User: A phenylalanine on a loop marks one end of a largely hydrophobic site on my target, a lyase/dioxygenase from Bacillota. How does this 90-residue minibinder sit there?

Target: MIINKIGKVTIYVKDQEDAKDFWLNKVGFVLKFEQPMGPDFSWIEVGPSEDEFTTLVLYSREAMEQHDPSKIAHPSILFSTSDIESAYEKLKQNGVEVGEMLRMPFGNMFSFKDQDGNDYILREDK

Starting binder: SDKELEKKATKLVQKIFEAMMEVVEDPDDPKKYKKAKKLFKEFIDKYGKEKVLKPFKPMFKASIDDFMDAVKNKSKKAYELFKKFKDALN

Modelled complex:
């Protein structure tokens, strides 16, 4: 086995505090790491739980535009849940923009948007 | 409205999944293939260029991967049909 785990996935956010609020308070992720790197820039990692190895890096879009704008892209992320009906209602209650539930034999799913309008997929995997 | 368009597209995609499942269950029936092809073509013709439906492509492709896995050791014909559907969403 050459690669054991996916370590980090970076998303590029317009405002790191808005992104932090979205993922922590609206999605219910936990803060995994935060360290100031400059006056208006921090290294911020969030994830679904303390035990989850893979983290989502909330990287400043402005900082990356100054360093290497060719790296700015939004990854296709499919998140998993064990109870998609509960997740759908909780995201709606928290004011998250959610798409229509797509029902299919291998697992229901829907899309949702973050604070910057980026799309994600949530799928029920039991 | 965008919500109404999404609702209609979702209903059609769910009909496509039902037709694809019929192919999985009976991969020797040419009527099942014809039904799936017709519904998929309708989706491409009606919704293939809609920006408001941008999240549908990844969800649809992920679902097609599951259908492909279900038939890959069962029917080469069904697998190739589903692969063509997936490729058409690129």
């Amino acid at each position: 086995m050459i690669i054991n785990k996916i370590g980090k996935v970076t998303i590029y956010v317009k405002d790191q505090e808005d992104a932090k609020d979205f993922w922590l308070n609206k999605v219910g992720f936990v803060l995994k790491f935060e360290q100031p790197m400059g006056p208006d820039f921090s290294w911020i990692e969030v994830g679904p739980s303390e035990d989850e190895f893979t983290t989502l890096v909330l990287y400043s879009r402005e900082a990356m535009e100054q360093h290497d704008p060719s790296k700015i892209a939004h990854p296709s992320i499919l998140f998993s849940t064990s109870d998609i009906e509960s997740a759908y209602e909780k995201l709606k209650q928290n004011g998250v923009e959610v798409g229509e539930m797509l029902r299919m034999p291998f697992g229901n799913m829907f899309s949702f948007k973050d604070q910057d309008g980026n799309d994600y997929i949530l799928r029920e995997d039991k | 409205s965008d919500k109404e368009l999404e609702k209609k597209a979702t209903k059609l995609v769910q009909k496509i999944f039902e037709a694809m499942m019929e192919v999985v269950e009976d991969p020797d029936d040419p009527k099942k293939y014809k039904k799936a092809k017709k519904l998929f073509k309708e989706f491409i013709d009606k919704y293939g260029k809609e920006k408001v439906l941008k999240p549908f492509k990844p969800m649809f492709k992920a679902s097609i991967d599951d259908f492909m896995d279900a038939v890959k050791n069962k029917s080469k014909k069904a697998y190739e049909l589903f692969k063509k559907f997936k490729d058409a969403l690129n």

Advisor: All structures and binding effects here are predictions, with nothing measured. That phenylalanine, target F106, meets binder M21, D66, F67 and A70. The binder's helix 1 runs along target G99 to F106, while helix 3 covers strand residues including target M104, M109 and I121. Substitutions always refer to the binder, and the starting design serves as the current lead.

User: Tell me if M59->F with S63->M compromises binding.

Advisor: Yes, predicted binding is severely compromised. In helix 3, M59 rests against target M109, F110 and I121, and S63 against target M104. Both replacements are larger and may crowd the site, but the variant has no reliable pose to confirm that.

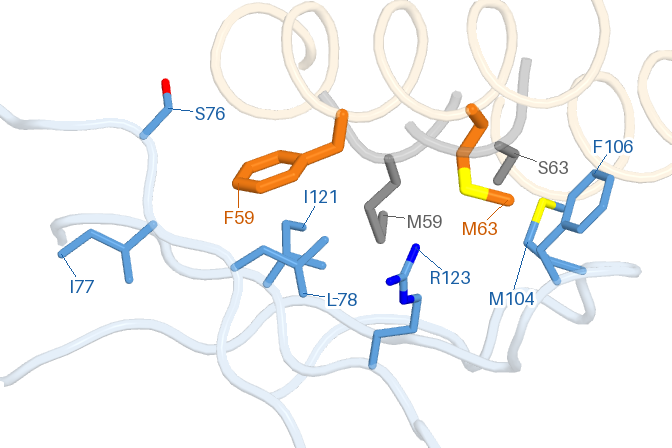
M59->F and S63->M, with old side chains gray, new ones orange, and target residues including M104, F106 and I121 blue. The close-ups each come from a single predicted structure, whose polar contacts are dashed; the description keeps to bonds found in a majority of the models.

User: Does F17->M render the binder less effective at binding the target?

Advisor: Yes, it is predicted to be less effective. F17, in helix 1, lies against target L102 and M104. Methionine keeps the hydrophobic character but is more flexible, and its contacts are uncertain because the binder cannot be placed with confidence.

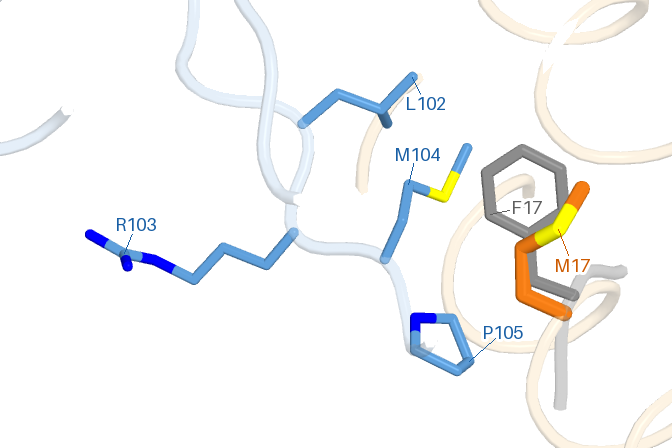
F17->M beside target L102, R103, M104 and P105.

User: Is it true that F17->Q with S63->A would leave binding unaffected?

Advisor: No, computed binding drops. Both original residues touch target M104. Glutamine brings a polar amide to a greasy surface, and alanine removes a hydroxyl. No dependable pose emerges, and the two effects cannot be separated.

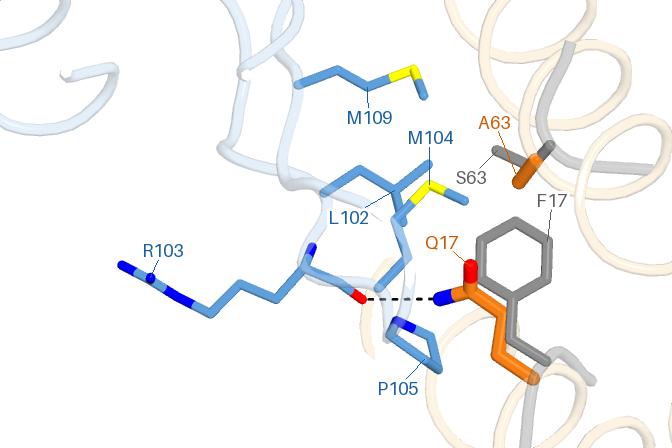
F17->Q and S63->A near target L102, M104 and M109.

User: Can you tell me how binding shifts, if at all, with A70->Q?

Advisor: It shifts downward in the prediction. A70, in helix 3, sets its methyl group against target F106. Glutamine is longer and more polar, but with the variant's placement uncertain, the contacts do not explain the loss.

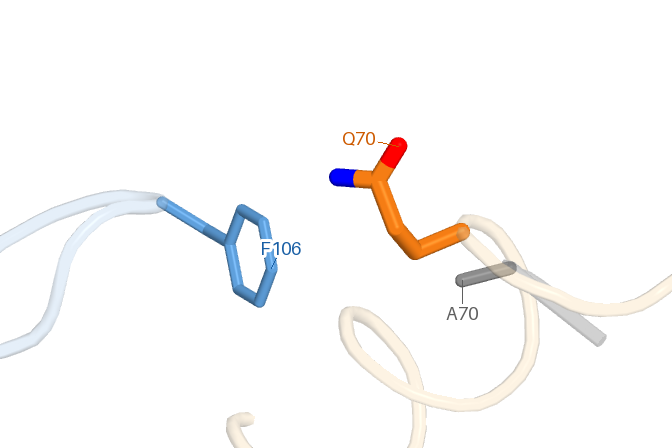
A70->Q beside target F106.

User: Does E6->R with F17->Y disrupt association with the target?

Advisor: Yes, modelled association is disrupted. E6, in helix 1, touches target G99 and E100 and hydrogen-bonds to the E100 backbone. Arginine reverses its charge, while tyrosine adds a hydroxyl to the ring that meets target L102 and M104. Either could matter, and the new contacts are unresolved.

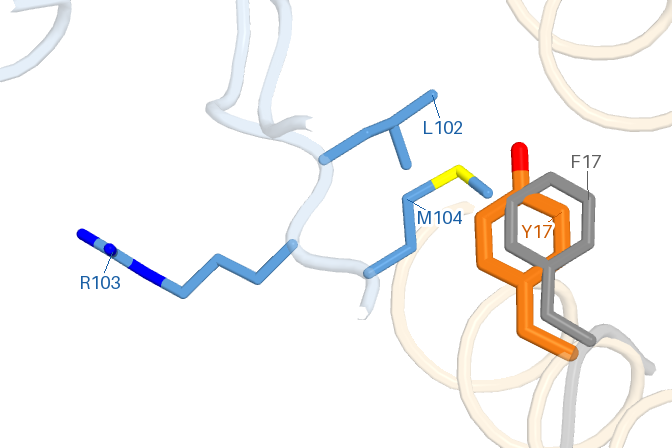
F17->Y beside target L102, R103 and M104.

User: Judge the F17->I variant: does binding drop?

Advisor: Yes, it is expected to drop. Isoleucine replaces the flat ring against target L102 and M104 with a branched side chain, and no trustworthy pose results. As with methionine, hydrophobicity alone appears insufficient here.

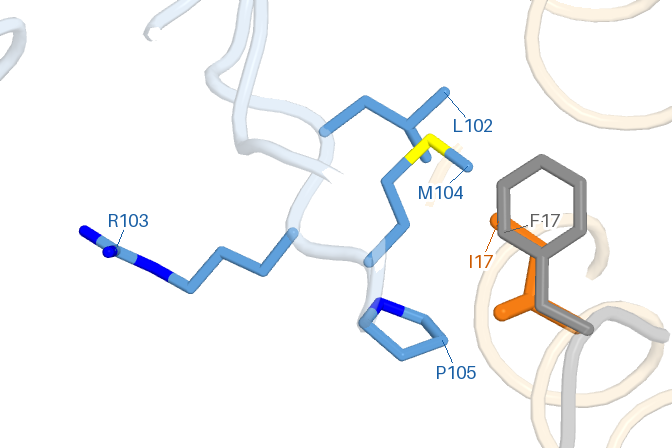
F17->I with target L102 through P105.

User: Tell me if E6->I with P55->D compromises binding.

Advisor: Yes, predicted binding is badly compromised, with no clear pose. Isoleucine's side chain cannot hydrogen-bond to the target E100 backbone. P55, in helix 3, sits against target S111 and D119, so an aspartate there might be repelled by D119. Neither substitution can be blamed alone.

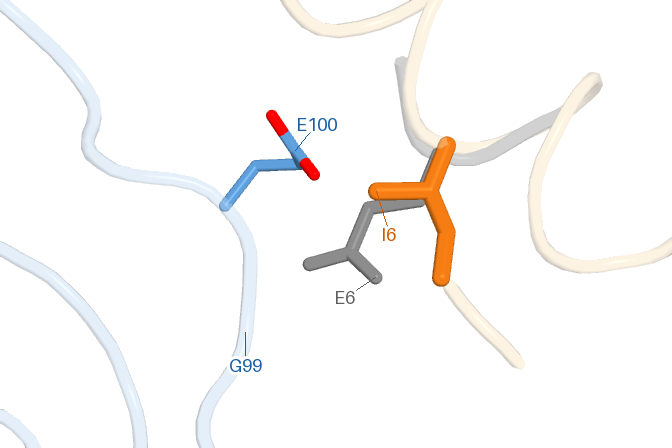
E6->I near target G99 and E100, with the variant laid onto the earlier design's pose.

User: Does F17->K with P58->E make the binder less effective?

Advisor: Yes, far less effective by the prediction, so the starting design remains the current lead. F17 touches target L102 and M104, and P58, in helix 3, touches target I121. Both become charged. Burying lysine against hydrophobic residues could be costly, though no reliable pose supports that inference.

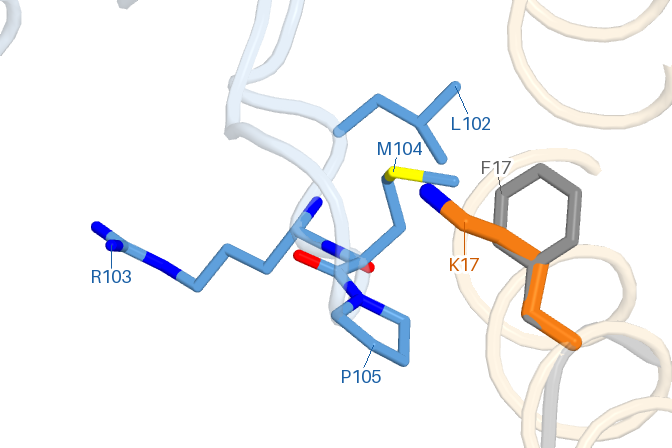
F17->K near target L102 through P105, with the variant overlaid on the earlier design's pose.

User: Is it true that F17->G would leave binding unaffected?

Advisor: No, predicted binding rises sharply, and this variant becomes the current lead. Where the ring presses against target L102 and M104, glycine only grazes M104 and P105. Binder V13 gains contact with target M104, while binder F67 loses it. Removing the side chain may let helix 1 settle more comfortably, which the sizeable replacements would not allow.

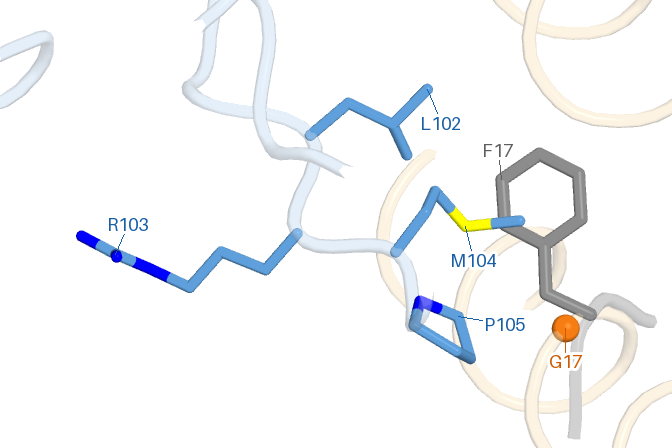
F17->G beside target L102, R103, M104 and P105.

User: How does binding shift, if at all, with F56->D and A70->V?

Advisor: Computed binding shifts steeply downward. F56, in helix 3, brushes target L102, whereas aspartate brushes target S111. Valine keeps alanine's contact with target F106. A charge near the hydrophobic patch is a plausible cost, as is valine's poorer fit to a helix, but neither is isolated.

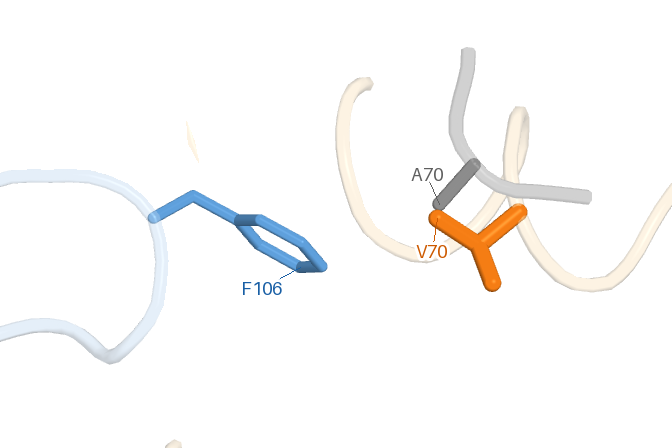
A70->V beside target F106.

User: Does E6->D with F67->Q disrupt association?

Advisor: Yes, predicted association is heavily disrupted, and the pose becomes uncertain. Aspartate may be too short to keep E6's hydrogen bond to the target E100 backbone. Glutamine removes the helix 3 ring that lies against target P105 and F106. Both ends of the interface may therefore suffer.

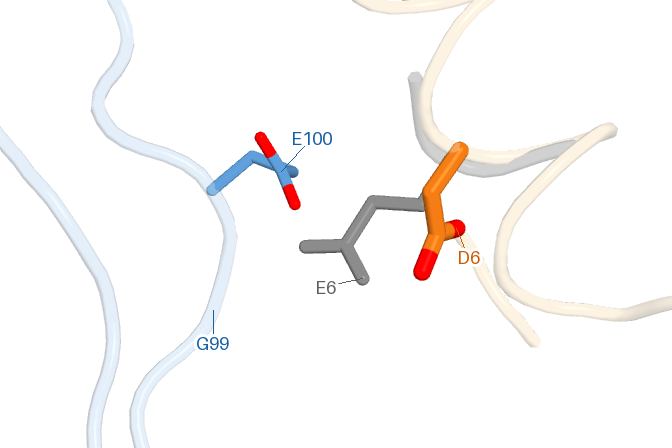
E6->D near target G99 and E100, with the variant superimposed on the earlier design's pose.

User: Judge the variant with F56->L and A62->I: does binding drop?

Advisor: No, modelled binding climbs, and both substitutions join the current lead. Leucine settles against target L102, which phenylalanine only skims. Also in helix 3, A62 scarcely reaches target L78 and R123, while isoleucine engages both, plus target M109. Binder M59 gains contact with target L102 too. Together, the pair seems to fill out the hydrophobic interface.

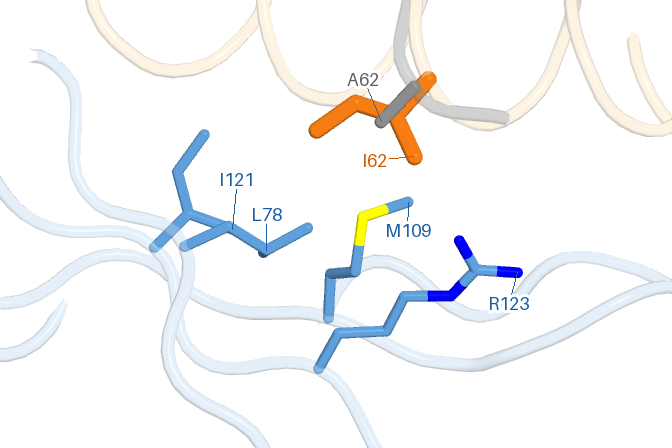
A62->I among target L78, M109, I121 and R123.

User: Tell me if M20->E with P58->E compromises binding.

Advisor: It doesn't; it strengthens predicted binding, and the current lead takes on both. Position 20, in helix 1, has no lasting target contact before or after. Position 58 by now only grazes target I121, as either residue, and binder P55 loses contact with target S111. These contacts do not explain the gain. The result does hint that lysine contributes to the loss with F17->K and P58->E, although the backgrounds differ.

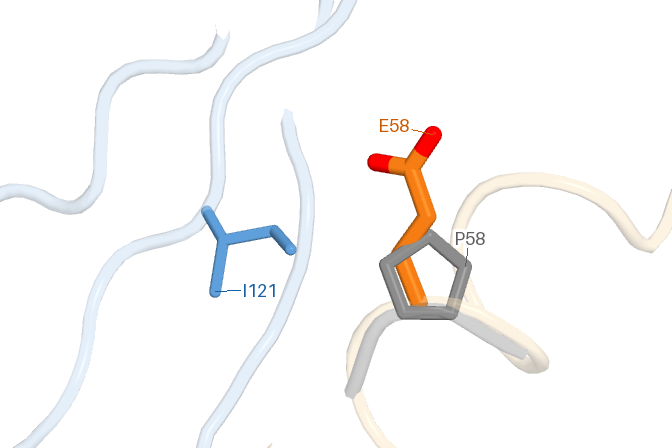
P58->E beside target I121.

User: Does Q14->E render the binder less effective?

Advisor: No, it is predicted to be about equally effective, so the current lead keeps Q14. In helix 1, both residues touch target R103 and hydrogen-bond to its backbone, though glutamate gives up contact with target L102. The preserved bond may be why the charge is tolerated.

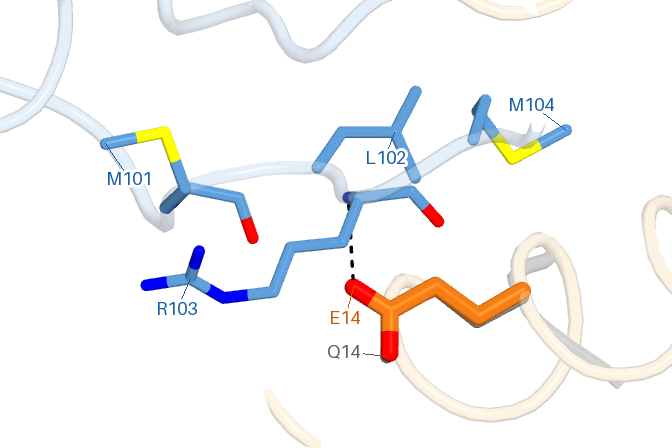
Q14->E alongside target M101, L102, R103 and M104.

User: Is it true that F67->M would leave binding unaffected?

Advisor: Yes, computed binding is essentially unaffected, and F67 stays. Methionine meets target P105 and F106 just as phenylalanine does, suggesting that a suitably sized hydrophobic side chain can serve without being aromatic.

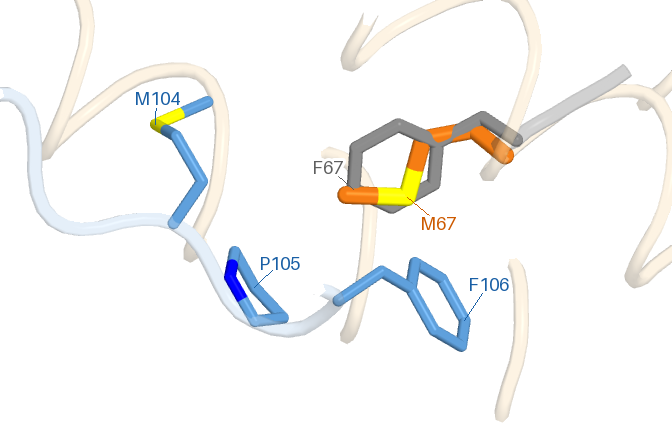
F67->M near target M104, P105 and F106.

User: Could you tell me how binding shifts, if at all, with E6->P and V13->I?

Advisor: It shifts far downward in the prediction. Isoleucine keeps V13's contacts from helix 1 to target L102 and M104, but proline loses E6's hold on target G99 and E100. Binder T10 also parts from target E100, and binder Q14 loses both its contact and its hydrogen bond with target R103. Proline may distort the helix, though a contribution from isoleucine cannot be excluded.

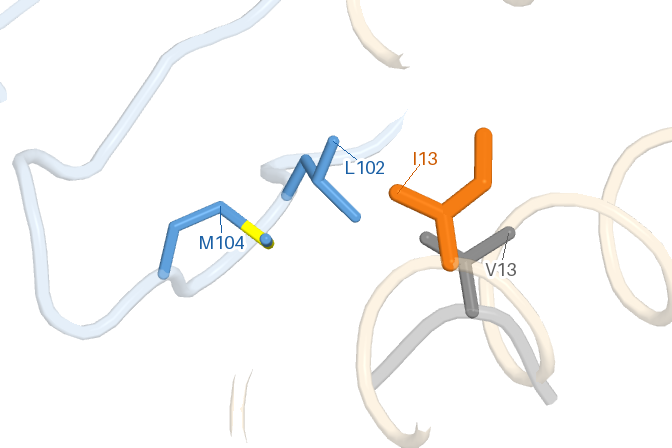
V13->I beside target L102 and M104.

User: Does F60->W with F67->W disrupt association?

Advisor: Yes, modelled association is disrupted. F60, in helix 3, skims target L102, and tryptophan only skims L102 and M104. W67 still meets target P105 and F106. However, binder V13 loses target M104 and binder A70 loses target F106, suggesting that the added bulk pushes neighbouring contacts apart.

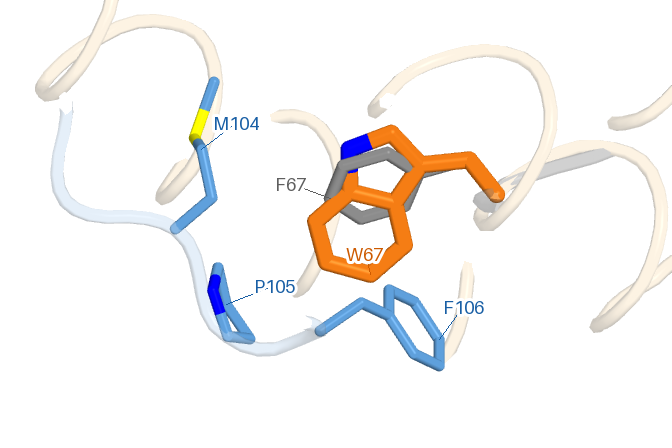
F67->W near target M104, P105 and F106.

User: Judge the variant with V13->A and A70->R: does binding drop?

Advisor: No, predicted binding holds about steady, and neither substitution is carried forward. Alanine loosens V13's contacts with target L102 and M104, and binder Q14 loses target L102, but binder F60 gains target M104, perhaps compensating. Arginine keeps position 70's contact with target F106, possibly through its long hydrocarbon stem.

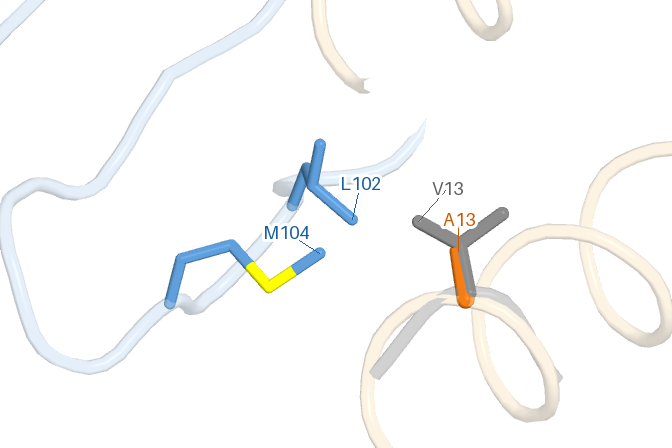
V13->A beside target L102 and M104.

User: Which design is best overall?

Advisor: The one carrying F17->G, M20->E, F56->L, P58->E and A62->I. It is predicted to bind far better than the start, with a confidently modelled interface.

Final binder: SDKELEKKATKLVQKIGEAEMEVVEDPDDPKKYKKAKKLFKEFIDKYGKEKVLKPLKEMFKISIDDFMDAVKNKSKKAYELFKKFKDALN

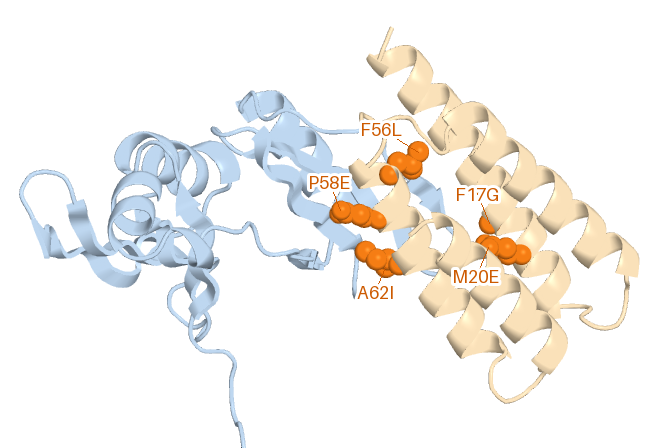
The whole final complex, with the target pale blue, the binder pale orange, and side chains that differ from the start as orange spheres.

User: What does this target want from a binder?

Advisor: The predictions favor a closely fitted hydrophobic face with polar anchors. On helix 1, they favor glycine at 17, the only substitution to give a large gain alone. Binder E6 and Q14 hydrogen-bond to the target backbone at E100 and R103, and glutamate also serves at 14. Binder T10, V13 and M21 between them cover target L102, M104, P105 and F106.

On helix 3, they favor medium-sized hydrophobic residues, L56, M59 and I62, over the patch formed by target L78, L102, M109, F110 and I121. The small binder S63 sits against target M104, and binder D66 forms a salt bridge with target R123. Around target F106, binder position 67 accepts phenylalanine or methionine, and alanine suffices at 70. Glutamates are favored as a pair at the peripheral positions 20 and 58.

The predictions argue against sizeable side chains at 17. Less certainly, because these substitutions come in pairs, they also disfavor replacing E6, placing aspartate at 55 or 56, making 67 polar, and adding bulk at 59, 60, 63 or 67.